# Nanobody design against a Gilliamella DNA alkylation repair protein

A lone glutamate stands out among the lysines and isoleucines of a largely helical site on our target, a DNA alkylation repair protein from Gilliamella. The sequence shown may be one domain of it.

Target: MREKIRKELEIIAEENYRIFAAKLIPNIDNFLGVRLPKLRKIAKKIVQLDYEYYLAMDNHLYFEEVMLQGMIIGEIKLPWTERSRYVKQFISKIDNWSVC

Starting nanobody: QVQLVESGGGSVQAGGSLRLSCAASGKTDSKYTVGWFRQAPGKEREGVAALSTYDGSTYYADSVKGRFTVSLDNAKNTVYLQMNSLKPEDTALYYCAADGIVLFFSLKPDDYDYWGQGTQVTVSA

This is the structural model for those sequences.
């Protein structure tokens, strides 16, 4: 799953958008240049397929992969008790990636 | 910025065949997915088949598997839907649509940004 989604992101990335958007986000690393509507489509598909499997993996090579995880958590229709587990796991991963 | 034009619709007896064409023009140097959709009177638009222009991969709705085949002619930038063993239940307005997701694509109409005008297919009992 991760490798297929990562390849999709690389294919649909736009260099002109990457250059433009990078001016608006200071110190961004590993930004491919995938437009937000396309990221949202991918996130919705992951929610319908297997979001637990995707969120359990370490998906942070590209900035867009971090964004996808946040979008997926926002799309999941679960009670707060279940959703808070995913939010806590996501924040923990971000803290680890930031230390690196 | 992709324009899509369907053709090949018409009337046919049950058990017959038709081939629909979806010609794409405009900015066609990017890879995309072409989906075929249909809408019968009083029903919601449903996905029939899809093809990625990136790797040629295809996906079919269960209701048409084994009867319908989607294919691509790169030289003409045209996607075909070959419909065999047609049934009266296949009567609908058929659309082609395009989307920029090329590996992780679907048969959901909401995922497609560009649409053709539609071509009518009528299958008589």
């Amino acid at each position: 799953m991760r490798e297929k989604i990562r390849k999709e992101l690389e294919i649909i990335a736009e260099e002109n958008y990457r250059i433009f958007a990078a001016k608006l986000i200071p110190n961004i690393d590993n930004f491919l240049g995938v437009r937000l509507p396309k990221l949202r489509k991918i996130a919705k598909k992951i929610v319908q397929l297997d979001y637990e499997y995707y969120l359990a993996m370490d998906n942070h090579l590209y900035f867009e992969e971090v964004m996808l995880q946040g979008m997926i958590i926002g799309e999941i229709k679960l009670p707060w008790t279940e959703r808070s587990r995913y939010v806590k796991q996501f924040i923990s991963k971000i803290d680890n990636w930031s230390v690196c | 910025q992709v324009q899509l034009v369907e053709s090949g619709g018409g009337s046919v007896q049950a058990g017959g065949s038709l081939r629909l064409s979806c010609a794409a023009s405009g900015k066609t140097d990017s890879k995309y997915t072409v989906g075929w959709f249909r809408q019968a009177p009083g029903k919601e638009r449903e996905g029939v088949a899809a093809l990625s222009t990136y790797d040629g991969s295809t996906y079919y709705a269960d209701s048409v598997k084994g009867r319908f085949t989607v294919s691509l002619d790169n030289a003409k930038n045209t996607v075909y839907l070959q419909m065999n063993s047609l049934k009266p239940e296949d009567t609908a307005l058929y659309y082609c649509a395009a989307d920029g997701i090329v590996l992780f694509f679907s048969l959901k109409p909401d995922d497609y940004d560009y649409w053709g005008q539609g071509t009518q297919v009528t299958v008589s009992a």

All structures and outcomes here are computed predictions, with no affinity measurements behind them.

That glutamate, target E8, hydrogen-bonds to the backbone of V102, L103 and F104 in the binder's CDR3 loop. Nearby, binder D99 and D113 form salt bridges with target K41, and binder D111 with target K45. Each variant is made from, and compared with, the incumbent, the best design so far.

## L103D/F105I

With L103D/F105I, predicted binding is far weaker. Binder L103 lies against target K4, K7, E8 and I11, while F105 only grazes target K45. The variant has no reliable pose. An aspartate beside E8 plausibly brings repulsion, but the two mutations are not separated.

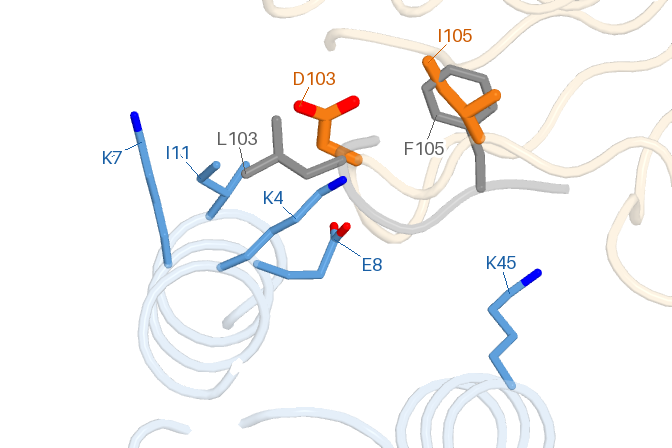
L103D/F105I is overlaid on the earlier pose, with old side chains gray, new ones orange, and target K4, K7, E8, I11 and K45 blue. Dashes in these pictures mark polar contacts in a single prediction; the text goes by what most predictions agree on, which may be fewer bonds.

## L103F/F105W/D113K

The variant L103F/F105W/D113K ranks far worse. It enlarges two CDR3 side chains and puts a positive charge where D113 pairs with target K41. Crowding and repulsion are both possible, though the complex is too uncertain to show either.

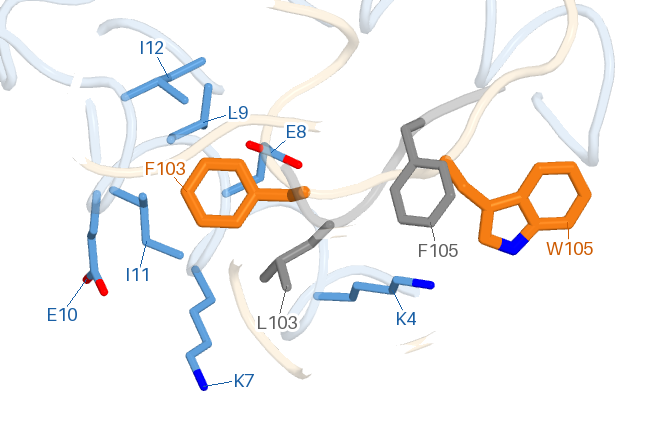
L103F/F105W is superimposed on the earlier pose, near target K4, K7, E8 and I11.

## L103N

On its own, L103N gives a poorer predicted binder. No dependable pose emerges, but asparagine is polar and close to leucine in size. This suggests that nonpolar contact with target I11 and the hydrocarbon stems of K4 and K7 matters.

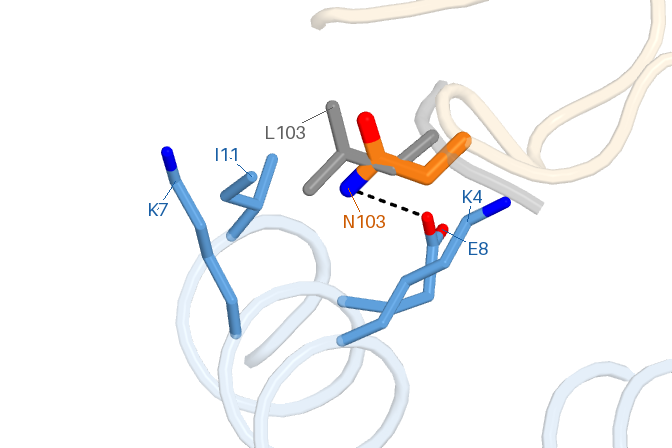
L103N is shown with target K4, K7, E8 and I11.

## D113L

D113L leaves predicted binding about the same and is not kept. The salt bridge to target K41 gives way to a glancing contact. Binder D99 also pairs with that lysine in the incumbent, which may cushion the loss.

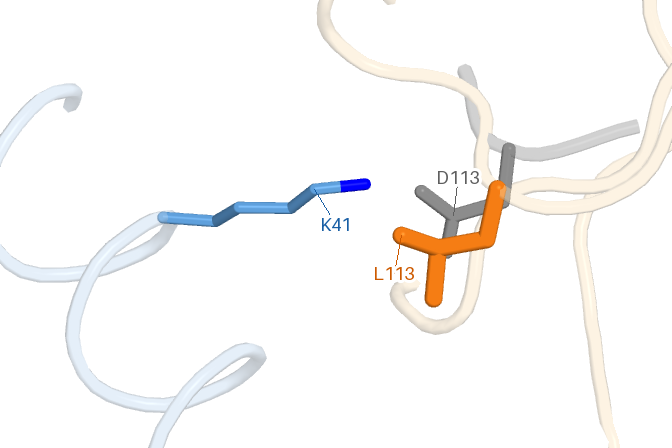
D113L appears beside target K41.

## Y54W/F104D/K108T

Y54W/F104D/K108T is predicted to diminish binding. In the incumbent, Y54 of CDR2 rests on target K7 and I11, F104 meets target K4 and K45, and K108 hydrogen-bonds to target Q48. The variant cannot be placed confidently, although an acid near target E8 is a reasonable suspect.

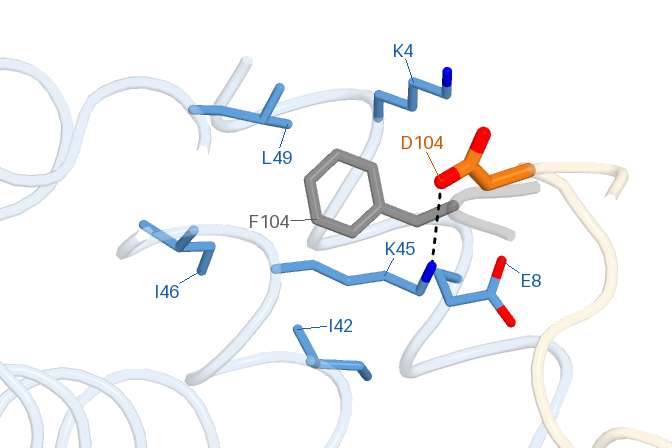
F104D is drawn among target K4, E8, I42, K45, I46 and L49.

## F104W/D111Y

With F104W/D111Y, the modelled interface deteriorates. Tyrosine cannot keep the salt bridge from binder D111 to target K45, and tryptophan needs more room than F104. Without a trustworthy pose, either could be responsible.

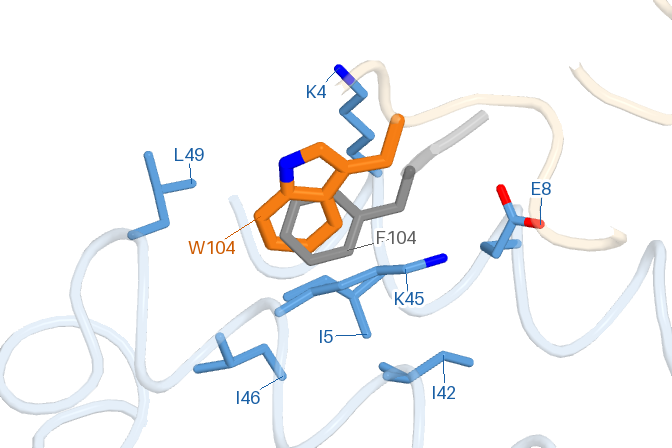
F104W is shown with target residues including K4, I5, E8 and K45.

## G100Y/L103F/K108I

G100Y/L103F/K108I makes a much poorer predicted binder. Binder G100 sits at the edge of contact with target E8, I12 and K38. Rings here and at 103 may crowd CDR3, and isoleucine cannot make a side-chain hydrogen bond to target Q48. The new contacts remain unresolved.

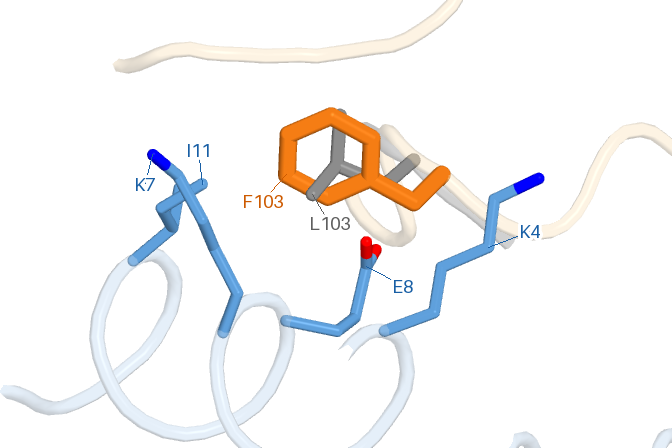
L103F appears with target K4, K7, E8 and I11.

## D99G/S106L

After D99G/S106L, predicted binding is much weaker. Glycine removes an acid paired with target K41 and may loosen CDR3, while leucine adds bulk where S106 only brushes target K45. No clear pose is available to distinguish these effects.

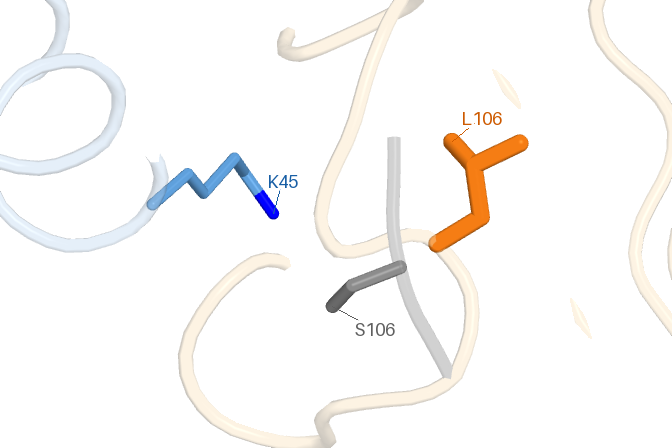
S106L is laid onto the earlier pose beside target K45.

## G100D

G100D is predicted to boost binding and becomes the incumbent. Aspartate settles against target K38, which glycine hardly reaches. Binder L103 gains a backbone hydrogen bond to target K4, while F104 loses its own to target E8. A negative charge probably suits this lysine-rich patch, although D100 forms no salt bridge in this model.

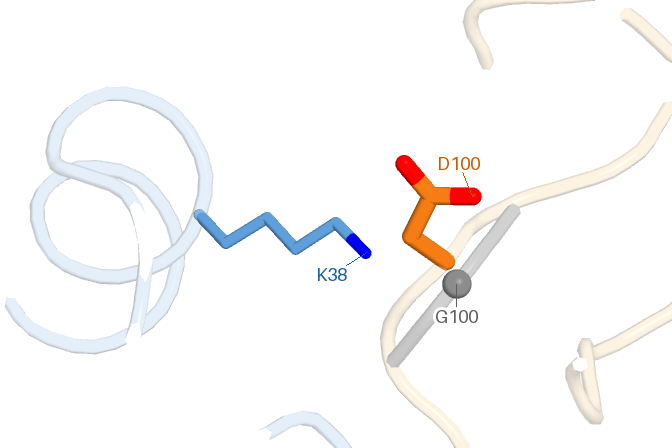
G100D is shown next to target K38.

## Y54R/L103F/F104I

Y54R/L103F/F104I ranks far worse than the new incumbent. It alters both L103 and its neighbor F104, which now lies against target K4, I5, E8 and L49, and brings a positive charge toward target K7. The pose is uncertain. Every variant containing L103F has fared badly, but none isolates it.

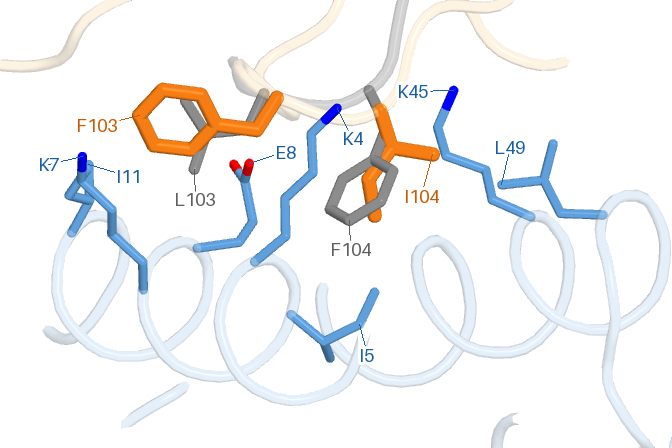
L103F/F104I is drawn with target K4, I5, K7, E8, I11, K45 and L49.

## Y59D/D99E/D111P

With Y59D/D99E/D111P, the modelled interface improves, and all three mutations are carried forward. Binder D99 bridges target K41 and K45 beforehand; E99 pairs only with K45, while binder D100 picks up K41. P111 gives up the salt bridge to K45 but nestles against both lysines and keeps the backbone hydrogen bond to K41.

Binder F104 gains backbone hydrogen bonds to target E8 and K45 while losing its packing against K4 and E8, and Y54 leaves target K7. Position 59 in CDR2 has no steady target contact in either form. Proline may stiffen a useful loop shape, but the credit belongs to the set.

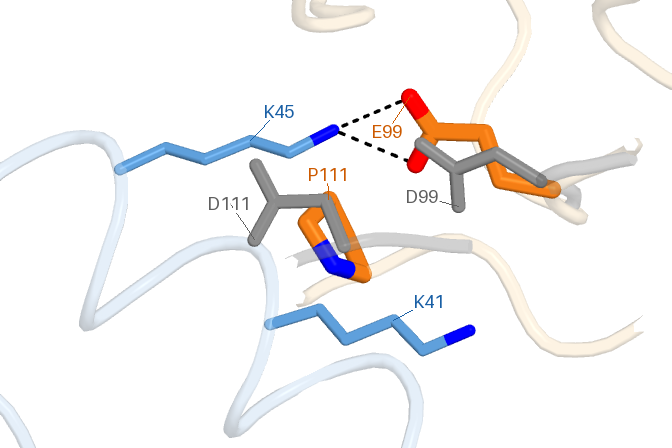
D99E/D111P is shown with target K41 and K45.

## Y54R/L103I

Y54R/L103I is predicted to diminish binding sharply. Yet R54 still meets target I11, and I103 keeps leucine's contacts and adds target K4. Binder D100 loses its packing against target K38, but the contacts do not explain so large a drop.

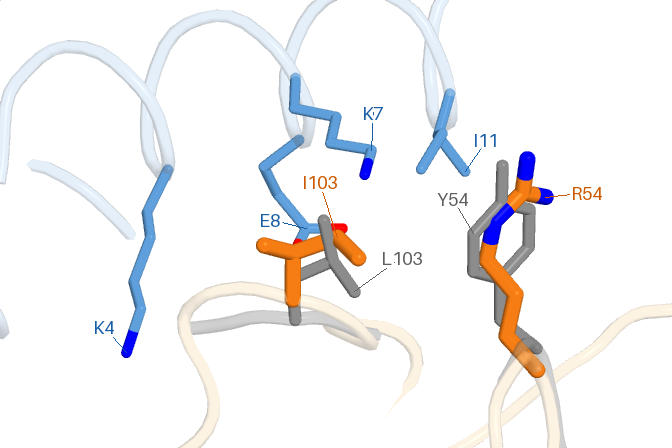
Y54R/L103I appears with target K4, K7, E8 and I11.

## I101M/L103W/F104L

The combination I101M/L103W/F104L is a far poorer predicted binder. In the incumbent, I101 fits against target E8, K41 and I42, and F104 against target I5, K45, I46 and L49. Reshaping both while enlarging L103 may spoil the fit of CDR3, though no convincing pose confirms this.

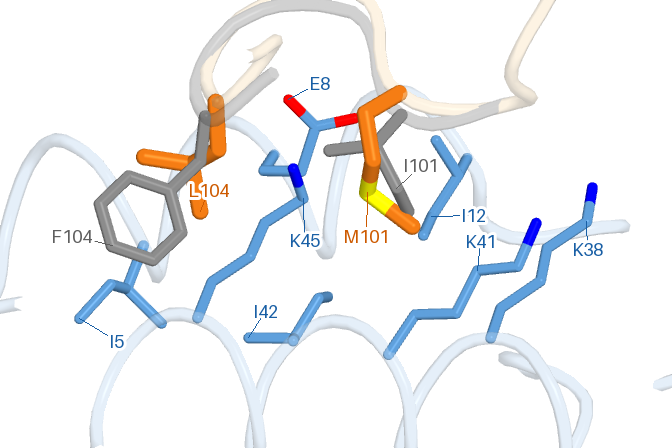
I101M/F104L is drawn among target I5, E8, I12, K38, K41, I42 and K45.

## S106T

S106T ranks about level with the incumbent, so serine stays. Either side chain only skims target K45, and a new contact between binder F104 and target I42 brings no evident benefit.

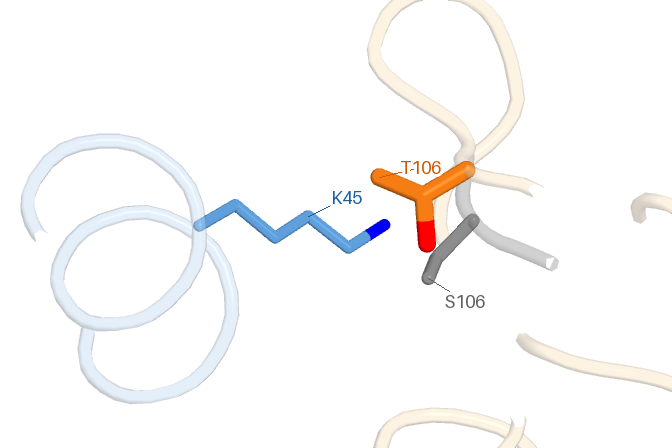
S106T is shown beside target K45.

## Y54V/E99P

With Y54V/E99P, the modelled interface deteriorates greatly. Valine offers target I11 less surface than tyrosine does, and proline removes the acid paired with target K45 while constraining the backbone. Both explanations are tentative because the variant has no settled pose.

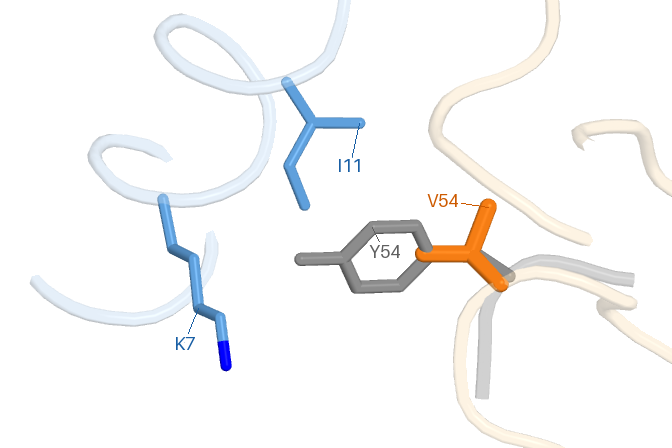
Y54V is overlaid on the earlier pose near target K7 and I11.

## D113Y

D113Y makes predicted binding far weaker. Tyrosine leans on target K41 but cannot replace the salt bridge. Since D113L is neutral in the starting design, lost charge alone is an incomplete explanation. The ring may be awkward here, or the remodelled CDR3 may depend more on D113.

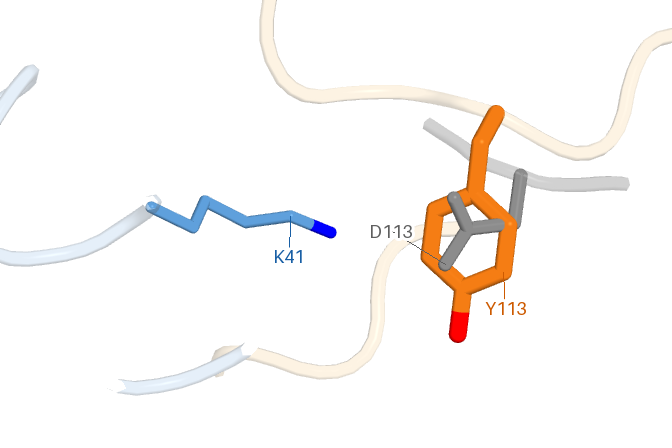
D113Y appears next to target K41.

## I101E

I101E ranks worse. The glutamate gains a salt bridge to target K45, and binder E99 and D100 gain bridges to target K41 and K38, respectively. However, E101 sits close to the like charge of target E8, and packing is lost between binder L103 and E8 and between D100 and K38. Repulsion and poorer packing apparently outweigh the added ion pairs.

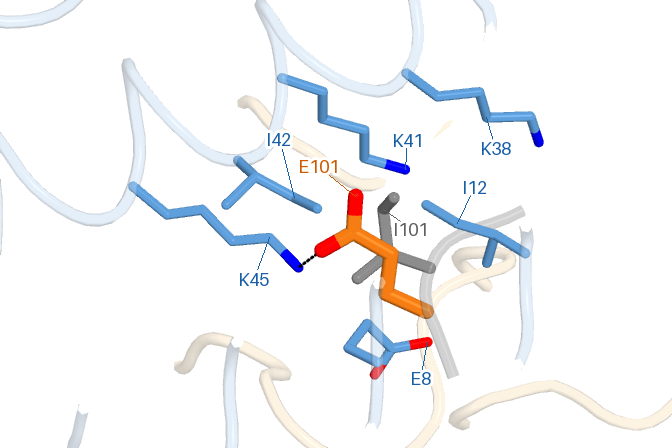
I101E is shown among target E8, I12, K38, K41, I42 and K45.

## Y54W/F104L

Y54W/F104L gives a better predicted binder and is kept. W54 maintains the contact with target I11. L104 retains the backbone hydrogen bonds to target E8 and K45 and the contact with I5, while its other packing shifts from K45, I46 and L49 to K4 and E8. Binder K31 in CDR1 gains a hydrogen bond to the backbone of target I11.

Neither mutation is tested alone, and each appears earlier in a losing variant, so a poor combination does not condemn all its members.

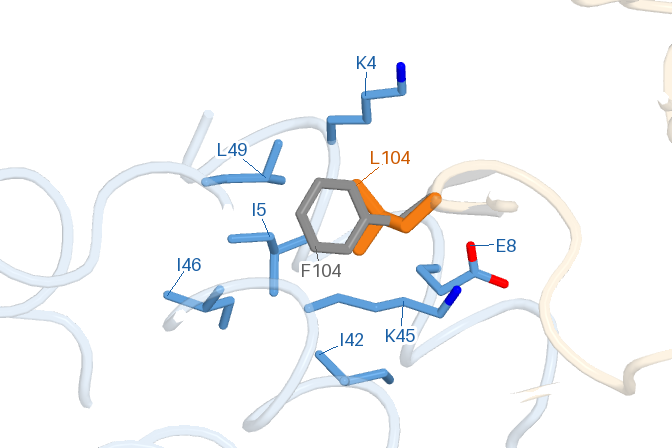
F104L is drawn with target residues including K4, I5, E8 and K45.

## The final design

The best design overall carries Y54W/Y59D/D99E/G100D/F104L/D111P. It ranks far better than the start, and its interface is predicted with moderate confidence.

Final nanobody: QVQLVESGGGSVQAGGSLRLSCAASGKTDSKYTVGWFRQAPGKEREGVAALSTWDGSTDYADSVKGRFTVSLDNAKNTVYLQMNSLKPEDTALYYCAAEDIVLLFSLKPDPYDYWGQGTQVTVSA

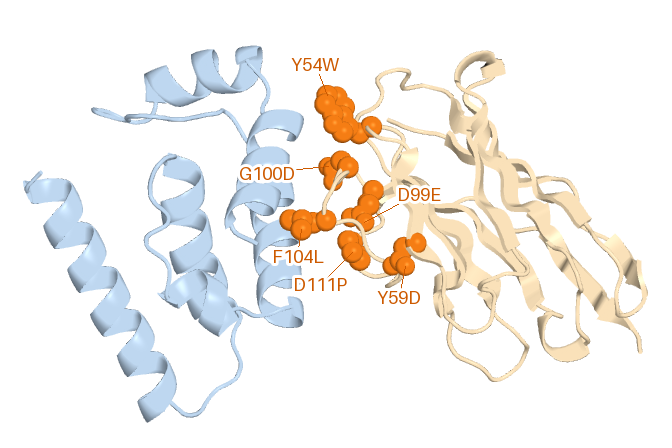
The final complex shows the target in pale blue, the binder in pale orange, and side chains that differ from the start as orange spheres.

## What this target wants

The predictions favor a nonpolar stretch at binder positions 101 to 104, with backbone hydrogen bonds to target E8 and side chains covering the surrounding isoleucines and lysine stems. Isoleucine suits 101, and leucine suits 103, where every variant with a replacement ranks worse. Leucine or phenylalanine serves at 104, and an aromatic residue at 54 covers target I11.

Beside this core, the models favor acids at binder 99, 100 and 113, facing target K38, K41 and K45. Proline fits at 111, at least alongside D59 and E99.

They argue against an acid at 101, a polar residue at 103 and tyrosine at 113. Less directly, combined mutations warn against rings at 103, an acid at 104, arginine at 54 and loss of the acid at 99. Negative charge is expected to help where it reaches the target's lysines while staying clear of E8.